The target was the chi subunit of DNA polymerase III, the enzyme that replicates bacterial chromosomes, and the binder was a 120-residue nanobody.

Target sequence: MTKISFYLFETSQERQVESACRLCRKLVKQQQKLWWFCPDLELQKQLDERLWTFDRESFITHGIDQPHAFVCISSHLPTSKEWIVFNFNNQALEQMSEFSHIIEIIENTESAKQIGREKFKLYRRLGVEPRTFKL

Starting nanobody: DVQLVESGGGLVQAGGSLGLSCAASGTISSDNFMGWYRQAPGKQREMVATSLSGGTIYYADSAKGRFTISRDNAKNTVYLQMNSLKPEDTAVYYCNYRFRDSSGYQGQYWGQGTQVTVSS

A model of the two together, with the target as the first chain:
Amino acid sequence: MTKISFYLFETSQERQVESACRLCRKLVKQQQKLWWFCPDLELQKQLDERLWTFDRESFITHGIDQPHAFVCISSHLPTSKEWIVFNFNNQALEQMSEFSHIIEIIENTESAKQIGREKFKLYRRLGVEPRTFKL
Amino acid sequence: DVQLVESGGGLVQAGGSLGLSCAASGTISSDNFMGWYRQAPGKQREMVATSLSGGTIYYADSAKGRFTISRDNAKNTVYLQMNSLKPEDTAVYYCNYRFRDSSGYQGQYWGQGTQVTVSS
């Protein structure tokens, strides 16, 4: 059954890109490979560049459409279950049964929270109760 | 392949200064980091200072105000000027080169290290 995790930042003004990098560092230390699903090409560039400068102590390999790296950023979804999928799109992933783990990061803004609520509702309609982590 | 050659280490009295250099040779990408890391006996390797090819520079808190990193992109060489040295700066200093090539592949190389010893 697909695991779905929502990360909410209720007291922080931290941007989604920064939160994604921090969570990424934790998961890559656990030898997890990450697929960053991101149809917005401007956001792809921001994610790619931020990871490049984010952690100077460790080396997190990444790139746009680079499936050999620890973090593959793409406008396409992965075709295997080996990846933990970060969903940067504004819609829930209706194909969720094709993935083992989906991560949603919800910024502390009203528009992001509204989008997050709609995603949460869809996952529940598809038969999964998402887990919520408040930061 | 890339090779890194460090130089400039040695023995210095506390309060003194040393300059390190690291020249990178081989196939050098235009998009890279060069920097200095150090490892004292019994401790983990830690970042000291890094310089991106675009000019952005980062320092560890222990280095701020005392050390200056600089970079000559034409020579693919990075320098570390260390002033007001303290015995706790004693370590092997390593040059590091991280790169991104035009195909998006990323990698890194390490130098052999140069000993810096600061006597009290």

The site comprised a helical patch of the target (D48, E49, W52, T53), the following loop (D55 to F59, and T61), a short strand (H62 to I64) and a further loop (Q66, H68, A69). The starting nanobody met it with all three CDRs and the framework residues Y37 and M47. Numbering is sequential along each chain and does not follow an antibody scheme. Every structure and binding outcome described here was predicted by computation, not measured.

## Candidate 1: position 106

The first substitution, Q to S at position 106 in CDR3, came out ahead of the starting design in the prediction. The glutamine had lain against target W52, F59 and H62 and hydrogen-bonded to the H62 backbone. Serine gave up F59 but paired its own backbone with that of H62, while binder Y37, R98 and Y105 gained contacts with target E57, W52 and T61, respectively. The smaller side chain probably let CDR3 settle against the target strand. Although a hydrogen bond to target S58 and a salt bridge to D48 were lost, this design became the baseline.

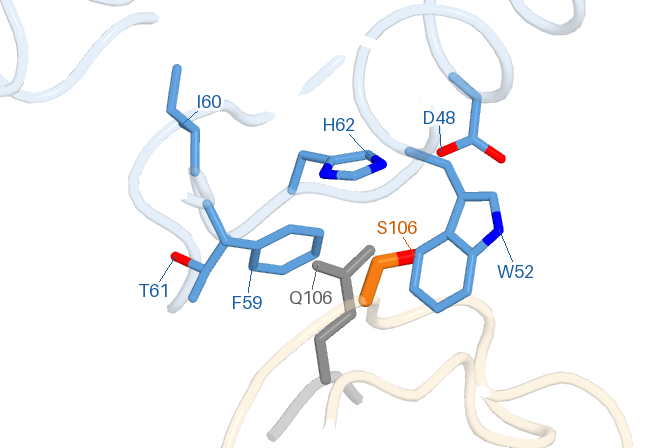
Q to S at position 106, with the old side chain in gray, the new one in orange, and target D48, W52 and F59 to H62 in blue. In every panel, a dashed line is a polar contact in that particular model; the text counts only contacts that most of the models share.

## Candidate 2: positions 99 and 105

With F to Y at position 99 and Y to P at position 105, both in CDR3, predicted affinity fell sharply. Binder Y105 had rested on target T61, Q66 and A69, whereas proline found no lasting contact. Position 99 stayed at the margin of the interface. The nanobody shifted, breaking the framework hydrogen bonds to target R56 and E57. Losing the ring at 105 was a plausible cause, but the two effects could not be separated.

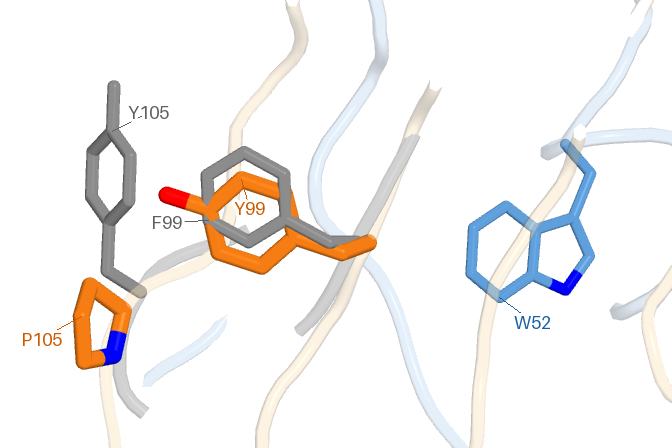
F to Y at position 99 and Y to P at position 105, with target W52 and the old binder laid onto the new pose.

## Candidate 3: position 107

G to N at position 107 in CDR3 scored far below the baseline. Glycine had grazed target F59 and T61, and asparagine grazed only F59. Polar contacts with target D48 and H62 were actually gained elsewhere, so the contacts did not explain the drop. The loop may have needed a backbone conformation that glycine adopts most easily.

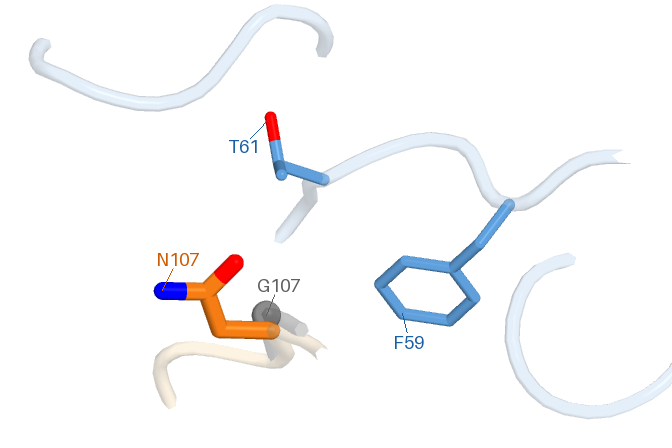
G to N at position 107, beside target F59 and T61.

## Candidate 4: position 105

Y to H at position 105 was computed to be unfavorable. The smaller, more polar ring did not hold tyrosine's place on target T61, Q66 and A69. The nanobody moved again, with binder Q44 reaching target R56 as Y37 and M47 lost their hydrogen bonds to that loop. That this substitution alone altered the pose suggested that Y105 helped orient the whole binder.

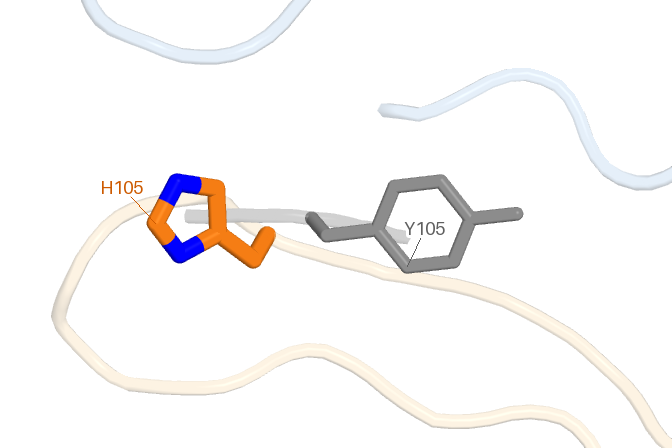
Y to H at position 105, with the old binder superimposed on the new pose.

## Candidate 5: position 103

S to G at position 103 in CDR3 left predicted affinity essentially unchanged, and the baseline kept its serine. Both residues hydrogen-bonded to target Q66 through the backbone, which presumably made the side chain dispensable. The salt bridge from binder R100 to target D48 returned without evident benefit.

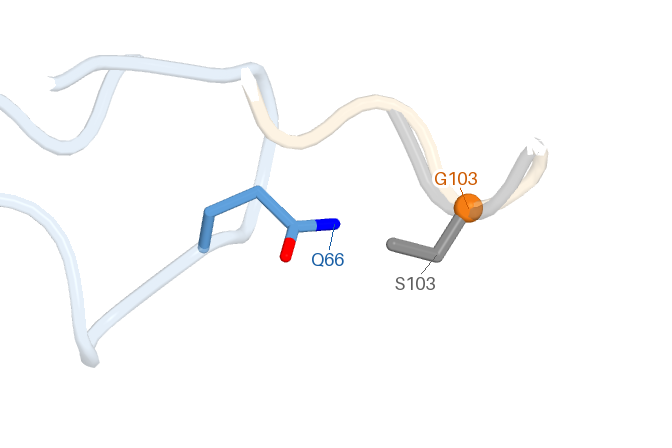
S to G at position 103, next to target Q66.

## Candidate 6: position 99

The candidate carrying F to H at position 99 came out far behind in the prediction. Phenylalanine had only brushed target W52, yet with histidine the nanobody could not be placed reliably, leaving no new contacts to interpret. F99 may have supported the shape of CDR3 in a way that a more polar ring could not.

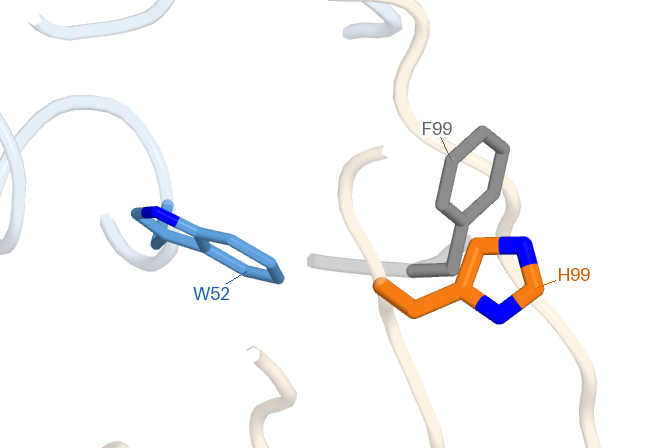
F to H at position 99, shown with target W52.

## Candidate 7: positions 33 and 52

With F to W at position 33 in CDR1 and L to M at position 52 in CDR2, predicted affinity rose sharply. In the baseline, binder F33 had made only glancing contact with target R56. Tryptophan spread across target W52, T53 and R56 and hydrogen-bonded to the W52 backbone, a combination open to a broad indole ring with its NH donor. Binder M52 lightly touched target W52 and T53, where leucine had made no consistent contact, and binder S106 now reached target F59. The contacts pointed toward the tryptophan, but neither substitution was tested alone. Both entered the baseline.

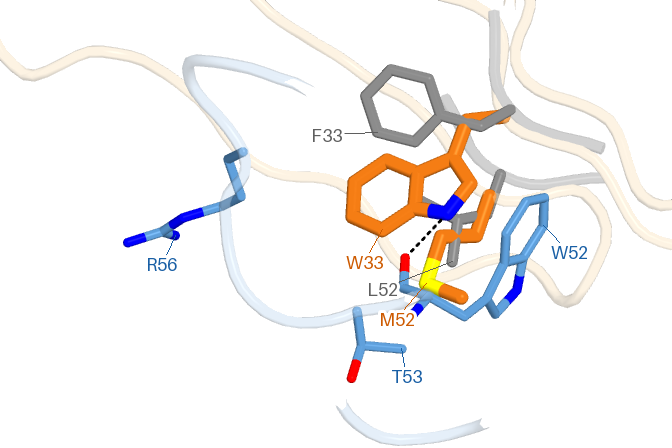
F to W at position 33 and L to M at position 52, with target W52, T53 and R56.

## Candidate 8: position 107

A nanobody with G to L at position 107 was predicted to bind more weakly than the new baseline. Leucine skimmed target F59 and T61 just as glycine had, so its hydrophobic bulk bought no real packing. Hydrogen bonds to target S58 and Q66 appeared elsewhere, and again the contacts offered no reason for the decline.

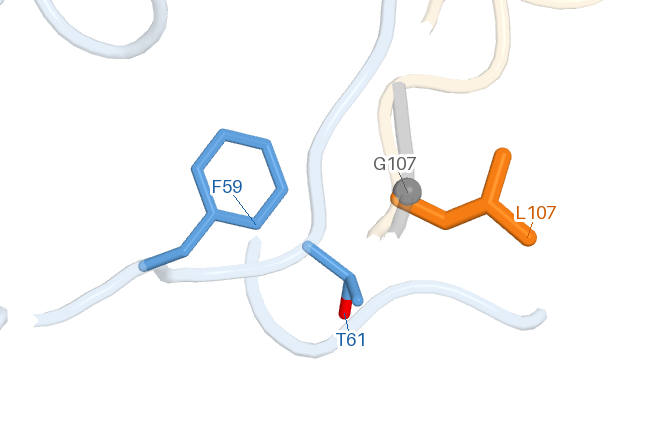
G to L at position 107, near target F59 and T61.

## Candidate 9: positions 33 and 106

W to F at position 33 and S to Q at position 106, which restored two starting residues while retaining binder M52, scored far below the baseline. Phenylalanine still met target W52 and T53 but lacked the hydrogen bond and the R56 contact. Glutamine hydrogen-bonded to target H62, though without the pairing between backbones. Methionine at 52 was therefore not enough to preserve the predicted gains.

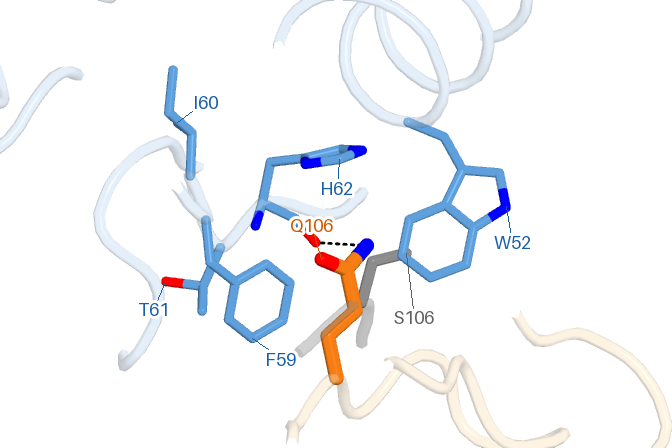
S to Q at position 106, among target W52 and F59 to H62.

## Candidate 10: position 106

S to D at position 106 was computed to be strongly unfavorable. Serine had fitted against target W52, F59 and H62, whereas aspartate yielded no trustworthy model of the complex. A likely reason was the cost of stripping water from a charged group in this largely aromatic setting.

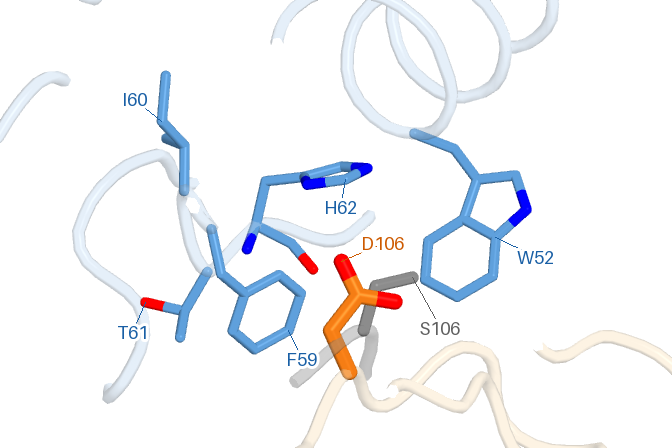
S to D at position 106, with target W52 and F59 to H62.

## Candidate 11: positions 31 and 107

Combining D to Y at position 31 in CDR1 with G to A at position 107 put the design far behind in the prediction. Tyrosine kept aspartate's packing against target W52 and added hydrogen bonds to E49 and W52, while alanine remained as peripheral as glycine. However, binder W33 lost its hydrogen bond, and binder M47 came away from target R56. Either substitution could have been responsible, although every replacement of G107 had now accompanied a decline.

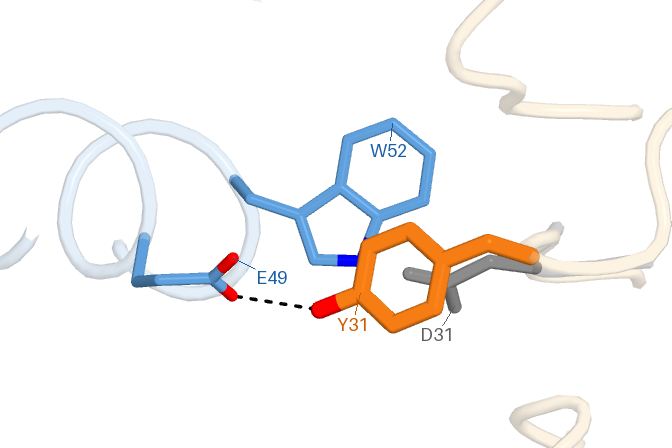
D to Y at position 31, beside target E49 and W52.

## Candidate 12: positions 32 and 58

After N to V at position 32 in CDR1 and Y to E at position 58 in CDR2, predicted affinity fell. Glutamate lay along target R56, as tyrosine had, and added a salt bridge to it. Valine lost asparagine's faint contact with target W52, and the neighboring binder W33 lost both its hydrogen bond and its contact with target T53. The new charge pair apparently did not make up for the disturbance around it.

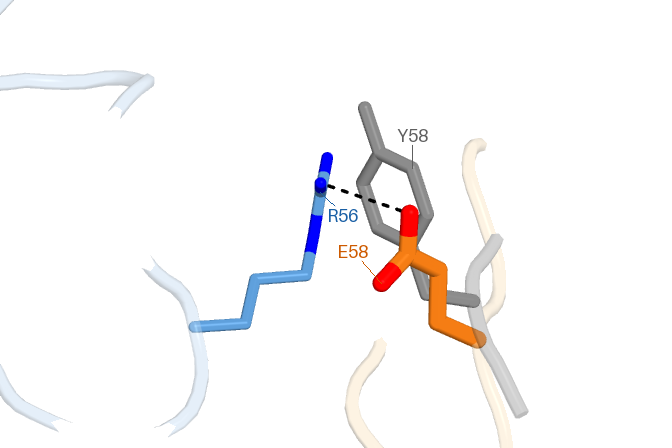
Y to E at position 58, alongside target R56.

## Candidate 13: positions 31 and 98

D to Y at position 31, paired with R to Q at position 98 in CDR3, scored below the baseline. The arginine had stretched across target W52, R56 and F59, hydrogen-bonding to the backbone of D55 and R56. The shorter glutamine kept the aromatic contacts and bonded to R56, but lost that backbone grip. Binder Y31 again gained a hydrogen bond to target W52 while binder W33 lost its own, so the cost may have arisen at either position.

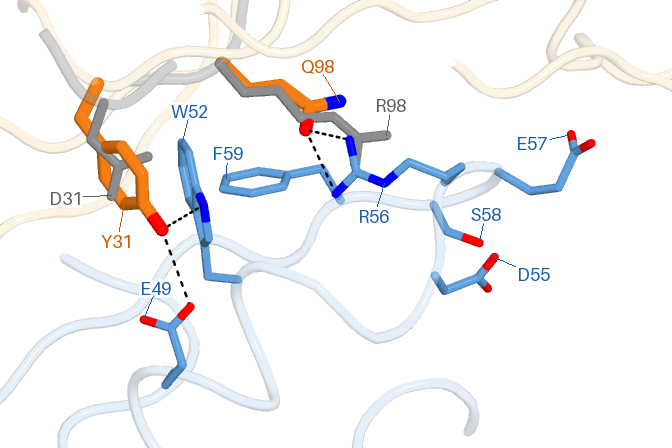
D to Y at position 31 and R to Q at position 98, with target E49, W52 and D55 to F59.

## Candidate 14: position 99

F to I at position 99 came out behind in the prediction. Both residues made only slight contact with target W52, so the interface gave no explanation. If this position did support CDR3, hydrophobicity alone seemed insufficient, and the shape of the phenyl ring mattered too.

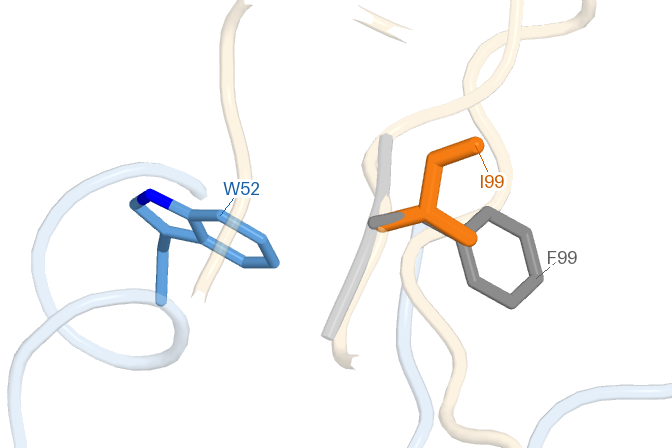
F to I at position 99, near target W52.

## Candidate 15: positions 52 and 98

M to K at position 52 and R to L at position 98 were together computed to be unfavorable. Lysine lost methionine's light touch on the target helix. Leucine preserved the packing against target W52, R56 and F59, but its side chain could not donate arginine's hydrogen bonds to the loop backbone. Binder W33 also loosened. As in candidate 13, the result was consistent with a need for arginine's polar tip, without isolating it.

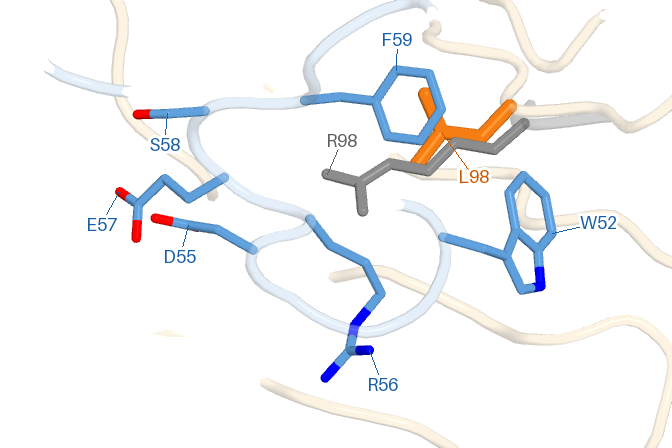
R to L at position 98, with target W52 and D55 to F59.

## Candidate 16: position 105

With Y to K at position 105, the nanobody was predicted to bind much more weakly. Tyrosine had covered target T61, Q66, H68 and A69, whereas lysine scarcely reached Q66. The framework contacts also rearranged, with the hydrogen bond from binder Y37 moving from target R56 to E57. A flexible, charged chain seemed a poor replacement for a flat ring on this surface.

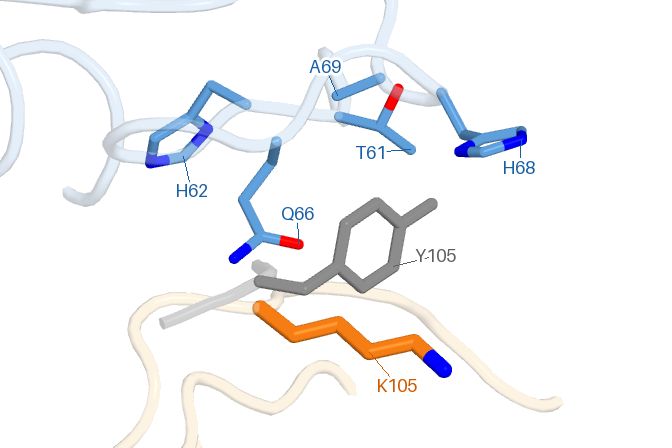
Y to K at position 105, with target T61, H62, Q66, H68 and A69.

## What the predictions favored

The best design was candidate 7, which scored far above the start and had a confidently predicted interface. It carried F to W at position 33, L to M at position 52 and Q to S at position 106.

Final nanobody: DVQLVESGGGLVQAGGSLGLSCAASGTISSDNWMGWYRQAPGKQREMVATSMSGGTIYYADSAKGRFTISRDNAKNTVYLQMNSLKPEDTAVYYCNYRFRDSSGYSGQYWGQGTQVTVSS

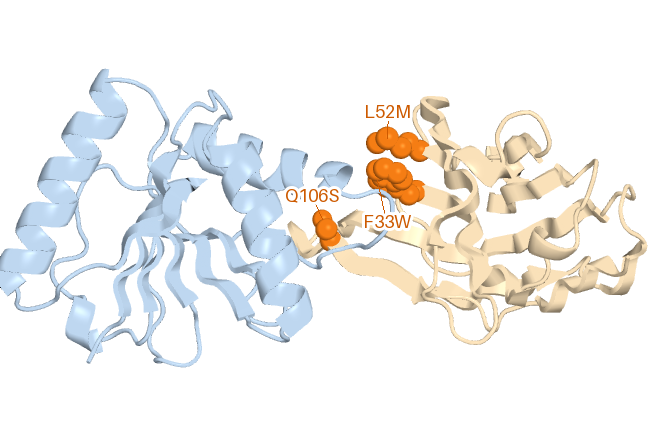
The final complex, with the target in pale blue, the binder in pale orange and the side chains that differ from the start as orange spheres.

The predictions favored a binder that combined packing around target W52, R56 and F59 with hydrogen bonds to the target's backbone. On the binder, that meant tryptophan at 33 against the helix (introduced together with M52), arginine at 98 across the loop, and a small, neutral serine at 106 beside the strand. Tyrosine at 105 covered the patch around target Q66 and appeared to steady the pose. Binder Y37, M47 and Y58 held the loop at target R56 and E57, while binder R100 supplied a positive charge for target D48 and E49.

The predictions also favored keeping binder F99 and G107 despite their scant contact with the target, whereas position 103 tolerated glycine. They argued against aspartate at 106, histidine or lysine at 105, and combinations that removed R98 or loosened W33, even when these added a hydrogen bond or salt bridge elsewhere.